# Shaping a minibinder for a bacterial TfoX N-terminal domain

The target is a bacterial protein containing a TfoX N-terminal domain, and its designed partner is a helical minibinder of 64 residues.

Target sequence: MSRQFADHICDVLSPLGPVTARAMFGGFGIYLDGLMFGLIAWDTLFLKADDGNRAMFEDAGAARFKPWEDRPMTMPYWEVPADVLEDGAQLCAWGRAAFDAALRTRKPKSKRTGKGRR

Starting binder: SPKEDAKKKFLILMIETDAEMNGYTEKEIEKLKRKAKKMSVDQLEKLLMKMMNGDFDFDYDFGQ

The predicted pose of the binder on its target:
């Protein structure tokens, strides 16, 4: 079931580019251009958000991904509303915003590697 | 415990994923994984959040 759902999500998001799903413990990471911008857990799609796209999830009353009920940790991936999931054009628009969020939150490589990069 | 082990495996995978996206070398990723395997769930969560917030400096935190 999870792989079929992951394959479906990648197919719907294909207008963004060669979107892939990589198996993770208990789910899938959703990738484009080497960046994870979504994840699937419990057959539910979550998309990356930062300040630039968070309002759309907040307005929908969506929750942040919480890996375990017995721990307070959450991650900056938000549950996609059912009506968005069912509309391929909307899902692509939200996916584009999530990919842009992933780009914005990535640590600059030059700063990370400036001390000893070969 | 099996539940604790599953949490650690997930967190280590997410830490590895973040490092790959940010251009860490294979050698740096292997060192990070070796250190992460010795950490508690609490420590792994803090490390991952530090990395995702851009507060982690590999050379400062693990450079020695």
């Amino acid at each position: 079931m999870s792989r079929q759902f992951a394959d479906h999500i990648c197919d719907v998001l294909s207008p963004l580019g060669p979107v892939t799903a990589r198996a993770m413990f208990g789910g899938f990471g959703i990738y484009l251009d080497g960046l994870m911008f979504g994840l699937i857990a419990w057959d539910t799609l979550f998309l990356k958000a930062d300040d630039g796209n968070r309002a759309m999830f907040e307005d929908a009353g969506a929750a942040r991904f919480k890996p375990w009920e017995d721990r307070p940790m959450t991650m900056p991936y938000w549950e996609v509303p059912a009506d968005v999931l069912e509309d391929g054009a909307q899902l692509c628009a939200w996916g584009r915003a999530a990919f842009d969020a992933a780009l914005r939150t990535r640590k600059p490589k030059s700063k990370r590697t400036g001390k000893g990069r070969r | 415990s099996p539940k604790e082990d599953a949490k650690k495996k997930f967190l280590i995978l997410m830490i590895e994923t973040d490092a790959e996206m940010n251009g860490y070398t294979e050698k740096e990723i292997e060192k990070l994984k070796r250190k992460a395997k010795k950490m508690s769930v609490d420590q792994l969560e803090k490390l991952l959040m530090k990395m995702m917030n851009g507060d982690f400096d590999f050379d400062y935190d693990f450079g020695q």

The target's site combines strands and loops rich in methionine and aromatic residues, including M24, F25, M36, F65, W68, M73 and M75. Charged residues such as R22, D70, R71 and K109 also line it. The binder meets this surface mainly with its first and third helices.

All structures and binding outcomes here are computational estimates, and none has been measured. Each candidate adds one or more swaps to the running best and is compared with it.

## K7R

For the K7R variant, binding to the target probably improves. In the binder's first helix, K7 lies against the target's W68 and R71 and forms a salt bridge with D70. Arginine keeps the W68 contact and the bridge, though its charge sits close to the like charge of R71.

Its flat guanidinium group may suit an aromatic ring beside a carboxylate, but the whole pose shifts too, so the cause is uncertain. K7R becomes the running best.

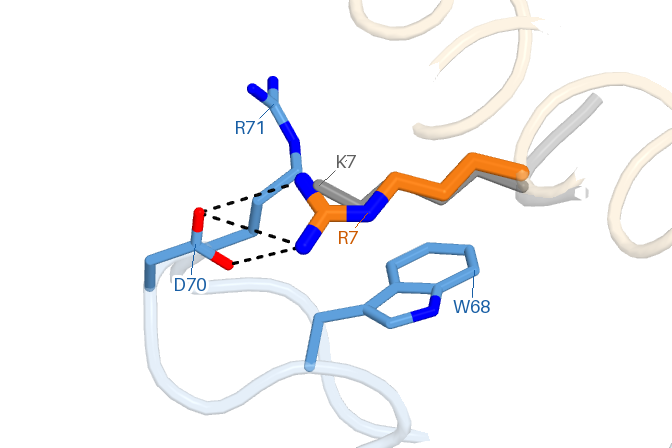
K7R beside target W68, D70 and R71, with the old side chain gray, the new one orange and target residues blue. Here and below, any dashes link polar atoms that lie close in one sampled model; a bond that most other predictions lack is treated as absent in the text.

## K9R and M21Q

What is modeled here is K9R with M21Q, and the pair appears to leave binding unaffected. Either side chain at binder position 9 rests against the target's F25. Farther along the first helix, M21 touches target L35 and M36, while the more polar glutamine reaches only L35. That loss carries no evident cost, and neither swap is kept.

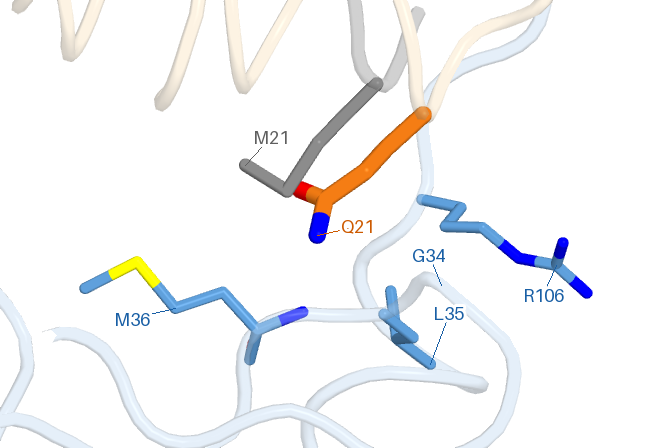
M21Q near target G34, L35, M36 and R106.

## L13E, M21Q and M52F

Once L13E, M21Q and M52F are introduced, the design is predicted to bind more tightly. Binder L13 offered only nonpolar contact with target M24 and F25. Glutamate still touches M24 and adds a hydrogen bond to the F25 backbone. This time Q21 retains both L35 and M36 and hydrogen-bonds to the M36 backbone. In the third helix, F52 takes over methionine's place against target M75 and P76.

Satisfying exposed backbone groups could help, as could a rigid ring on a nonpolar patch, but the credit cannot be divided. All three swaps enter the running best.

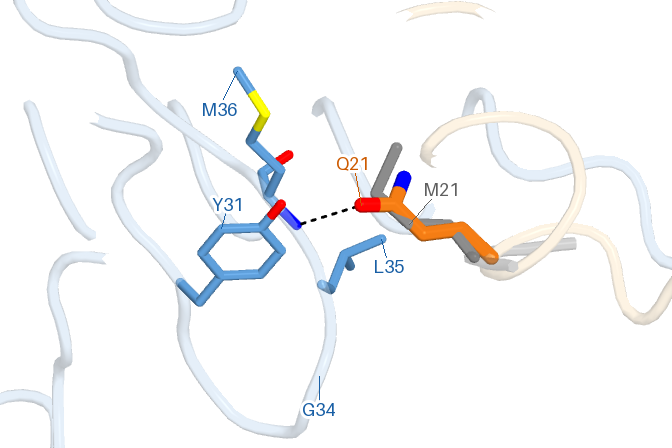
M21Q alongside target Y31, G34, L35 and M36.

## E13D, N22A and F52Y

So here's the deal with E13D, N22A and F52Y: predicted binding is about the same. The binder's shorter D13 still reaches the target's F25 backbone, and Y52 still covers M75 and P76. Binder A22 gives up asparagine's hydrogen bond to the target's K107 backbone and touches P108 instead, while its main chain stays bonded to K109.

Elsewhere, binder T17 gains a hydrogen bond to target Y31, as Q21 loses its packing with M36 and D59 its salt bridge with K109. These changes may offset each other. The running best stands.

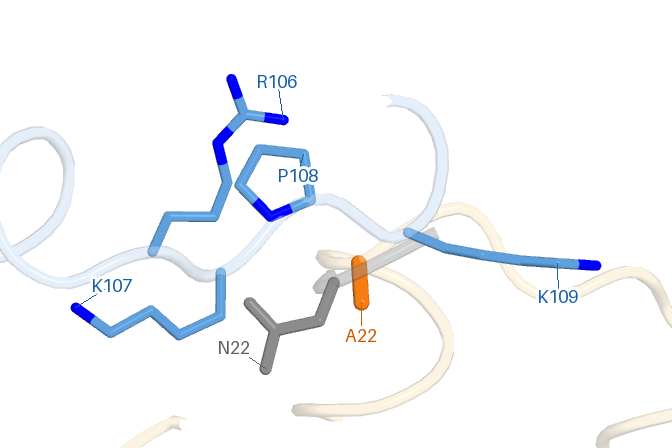
N22A next to target R106, K107, P108 and K109.

## K9R and L11G

The modeled interface after K9R and L11G is plausibly less stable. Binder R9 maintains the contact with target F25. L11, however, sat against target W68 and M73, and glycine has no side chain to fill that space. Binder V41 and E45 pick up contact with W68, while F10 loses F25.

Glycine is the likelier culprit, since it removes nonpolar surface and tends to loosen helices, though it is not tested alone. Both swaps are dropped.

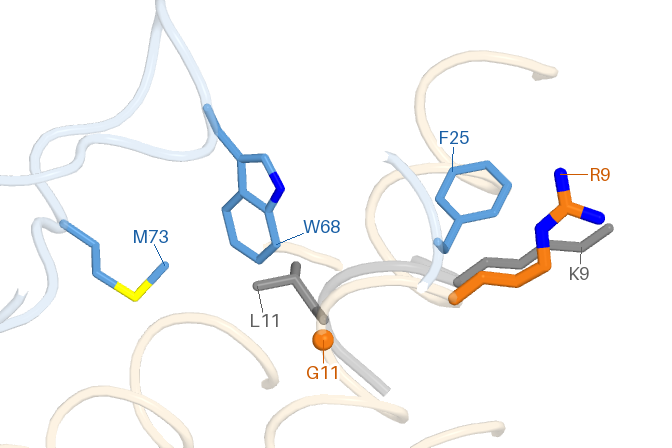
L11G and K9R with target F25, W68 and M73.

## L11I, E13A and T17I

The predicted effect of L11I, E13A and T17I on binding is neutral. Binder I11 holds on to target W68 but not M73. A13 forfeits the backbone hydrogen bond and only grazes target M24 and F25. At binder position 17, isoleucine contacts target M24 and M36, where threonine contacted Y31 and M36.

The greasier I17 might compensate for the losses, or each change might matter little. None is carried forward from this candidate.

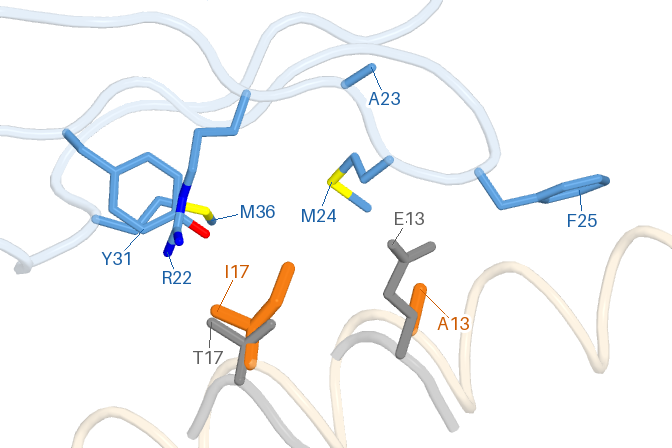
T17I and E13A among target R22, A23, M24, F25, Y31 and M36.

## F10D

For the F10D variant, predicted binding deteriorates sharply. The binder's F10 nestles among the target's F25, F65, P67, W68 and M75. Aspartate retains only F25 and W68, and neighboring binder residues lose contacts too: A6 and K9 with F25, and L11 with M73.

This swap comes alone, so the loss belongs to it. The likely reason is that a small, charged group leaves a hydrophobic pocket underfilled and is costly to pull out of water. F10 stays.

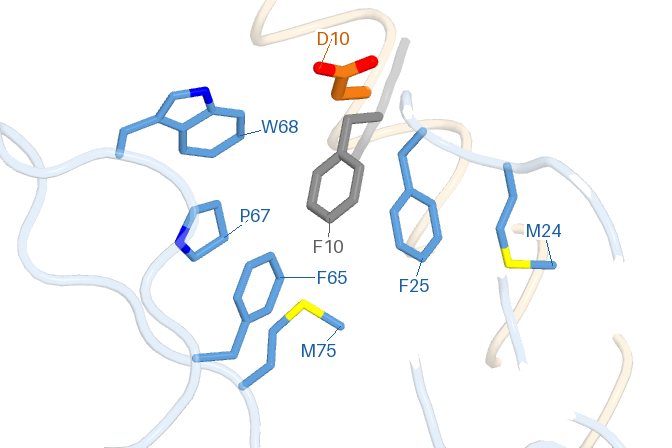
F10D amid target M24, F25, F65, P67, W68 and M75.

## E13A, E28M and F52H

Modeled together, E13A, E28M and F52H appear to impair binding. Binder A13 has no lasting contact with the target, so the bond to the F25 backbone disappears. In the second helix, M28 cannot replace glutamate's salt bridge with target K109. H52, smaller and more polar than phenylalanine, touches target P76 but lets go of M75.

E13A was tolerated in an earlier combination, so the other swaps or the accumulated losses may be responsible. The running best is unchanged.

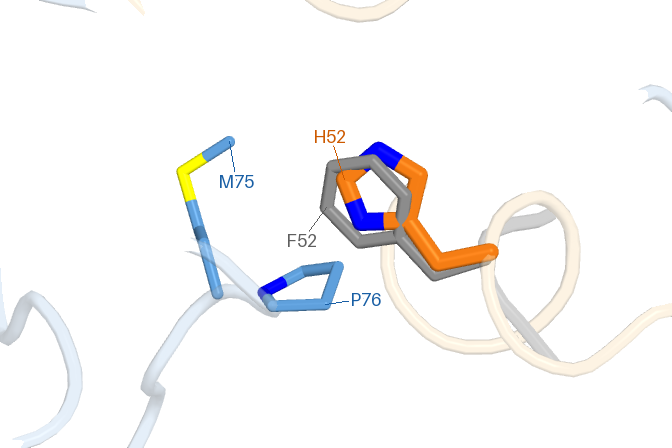
F52H against target M75 and P76.

## T17I and M49T

With T17I and M49T introduced, the design becomes a tighter binder in the prediction. Binder I17 leaves target Y31 and sits against M36, a natural partner for a nonpolar side chain. In the third helix, T49 only brushes the target's M73, which methionine had pressed against. Meanwhile binder L48 gains contact with M73, and F52 extends to target Y77.

The smaller residue may let the third helix settle differently, but neither swap is isolated. Both join the running best.

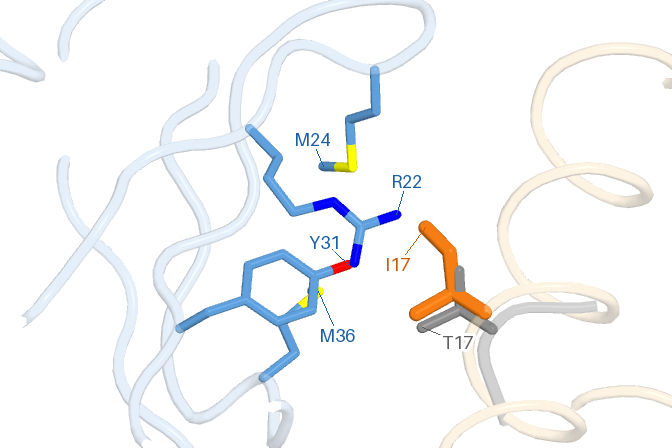
T17I near target R22, M24, Y31 and M36.

## E13H, I17E and F58Y

The story with E13H, I17E and F58Y is weaker predicted binding. Binder H13 touches target M24 and F25 without glutamate's backbone hydrogen bond. E17 trades the M36 contact for a salt bridge with target R22 and a hydrogen bond to Y31. Y58, in the fourth helix, just skims target R112, where phenylalanine had no regular partner.

Binder Q21 also loses its bond to the M36 backbone. The new polar pairings apparently fail to repay the lost packing and backbone bonds, and the swaps are discarded.

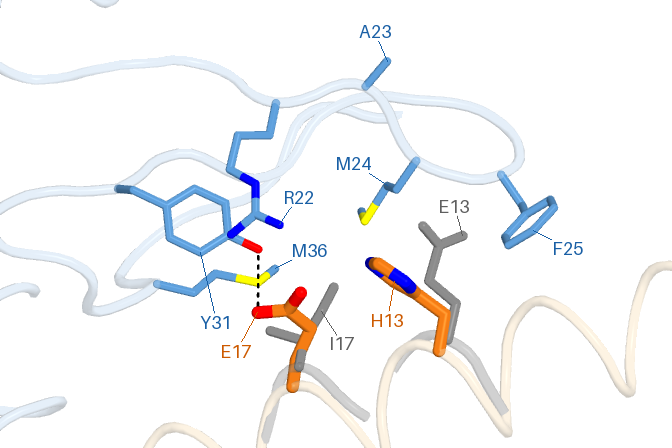
E13H and I17E with target R22, A23, M24, F25, Y31 and M36.

## K9R and D55E

After K9R and D55E, the computed interface is plausibly as stable as before. Binder R9 makes fuller contact with target F25, which K9 now only grazes, and F10 picks up target M24. Position 55 lies in a binder loop, where neither acid engages the target consistently. The extra contacts bring no evident benefit, and neither swap is kept.

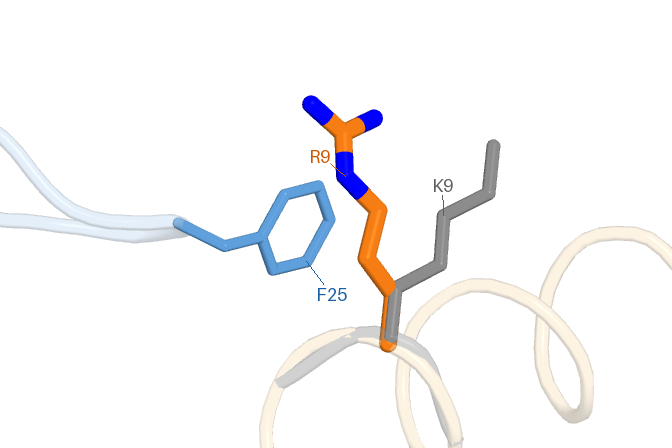
K9R beside target F25.

## K9R and Y60K

The computed effect of K9R with Y60K is essentially nil. Binder R9 again leans on target F25. In the fourth helix, neither Y60 nor K60 has a persistent target partner, which may explain why such a big chemical change passes unnoticed. The running best stays.

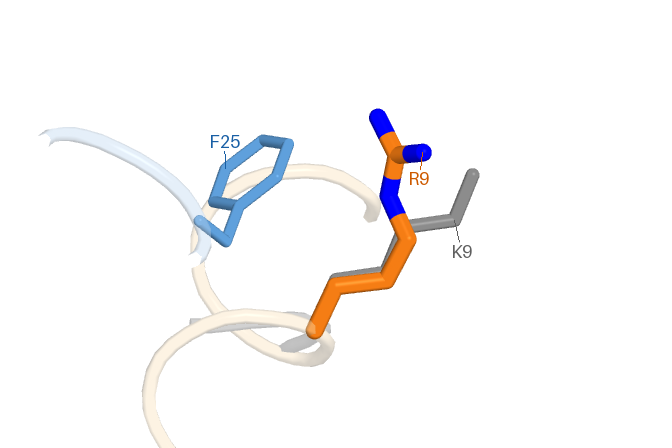
K9R and the ring of target F25.

## K9R

For K9R alone, binding probably persists unchanged. Arginine firms up the binder's contact with target F25, while binder F52 loses touch with target Y77. Lysine and arginine seem interchangeable here, so a closer contact need not mean a better design. K9 remains.

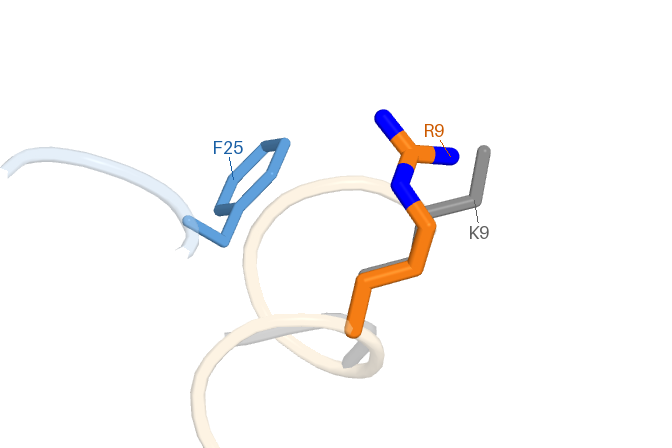
K9R at target F25.

## N22D and E28D

Modeling N22D with E28D appears to leave binding as it was. Binder D22 preserves asparagine's contact with target K107, including the backbone hydrogen bond. The shorter D28 loses the salt bridge with target K109. That bridge may be worth little, as is common where water competes for the charges. Neither swap is adopted.

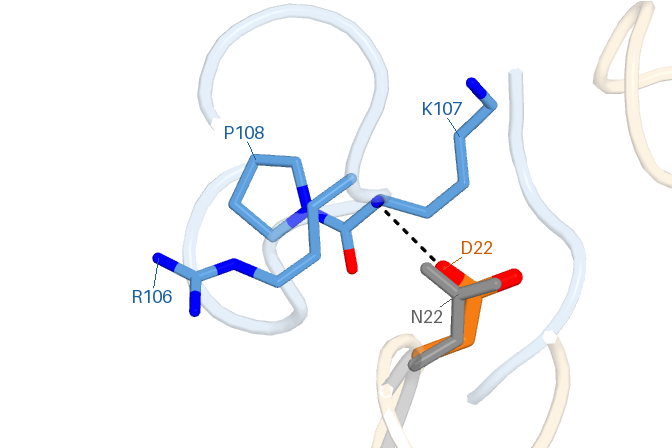
N22D near target R106, K107 and P108.

## E13Y and Q21D

Once E13Y and Q21D are in place, the binder is expected to be weaker. Binder Y13 lies against target M24 and F25 but lacks the hydrogen bond to the F25 backbone. D21 touches only target L35, losing both the packing with M36 and the bond to its backbone.

Aspartate is shorter than glutamine, is charged and has no amide to donate a hydrogen bond. Losing both backbone bonds together is a plausible cause, though the swaps are not separated. E13 and Q21 stay.

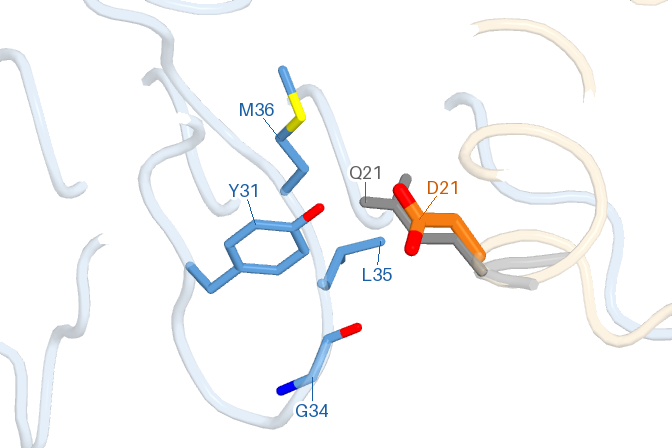
Q21D alongside target Y31, G34, L35 and M36.

## I17V and T49R

As for I17V with T49R, the prediction is that it binds the target worse. Binder V17 still meets target M36, with a smaller side chain. R49 contacts target M73 more fully than threonine does, but binder L11 loses M73 and F52 loses Y77.

A long side chain at 49 may crowd its neighbors, which would fit the earlier gain when methionine was replaced. Position 17 changed both times, however, so it could equally be responsible. Both swaps are dropped.

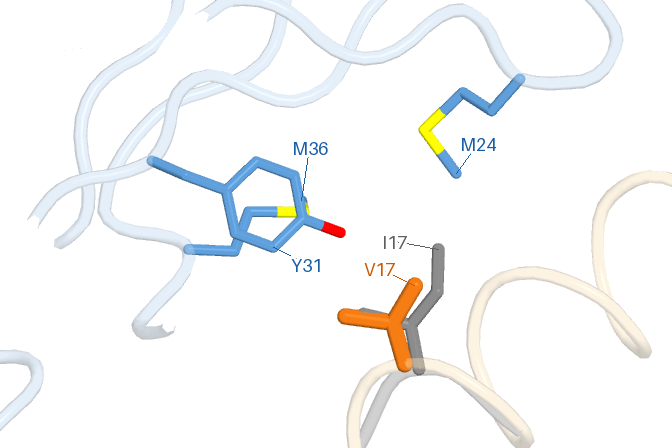
I17V with target M24, Y31 and M36.

## E28N and L48I

The predicted interface after E28N and L48I is about as stable as before. Binder N28 gives up the salt bridge with target K109, again suggesting that it is dispensable. I48 falls away from target M73, as does binder L11. The contacts do not explain why those losses are tolerated, and the running best stands.

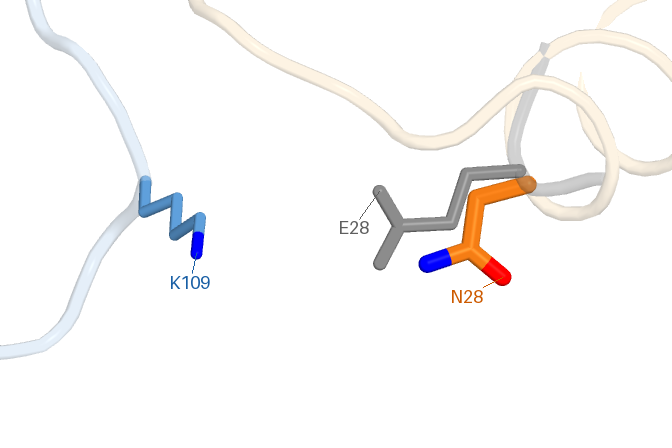
E28N near target K109.

## The resulting design

The best design overall carries K7R, L13E, T17I, M21Q, M49T and M52F. Its predicted binding is far better than that of the starting design, and its interface is modeled with confidence.

Final binder: SPKEDARKKFLIEMIEIDAEQNGYTEKEIEKLKRKAKKMSVDQLEKLLTKMFNGDFDFDYDFGQ

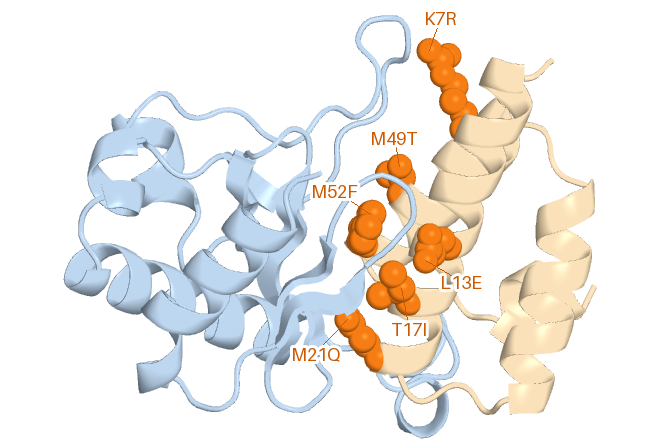
The whole final complex, with the target pale blue, the binder pale orange and side chains that differ from the start as orange spheres.

## What this target wants from a binder

Above all, the predictions favor a large nonpolar side chain at binder position 10, where phenylalanine fills the pocket formed by target F25, F65, P67, W68 and M75. Around it, they favor hydrophobic bulk: L11 against target W68 and M73, I17 against M36, and an aromatic ring at 52 over M75 and P76. Binder M14 also contributes contacts, though it was never varied.

The favored polar residues are binder R7, beside target W68 and D70, and E13 and Q21, which bond to the target backbone at F25 and M36. A small threonine at 49 is part of the best combination. Binder D42 and E45 pair with target R71 but remain untested, while positions 9, 22, 28, 55 and 60 seem tolerant of the changes tried.

The clearest thing to avoid is aspartate at binder position 10. With less certainty, because they came in combinations, the predictions also disfavor glycine at 11, glutamate at 17, aspartate at 21, arginine at 49, histidine at 52, and histidine or tyrosine at 13.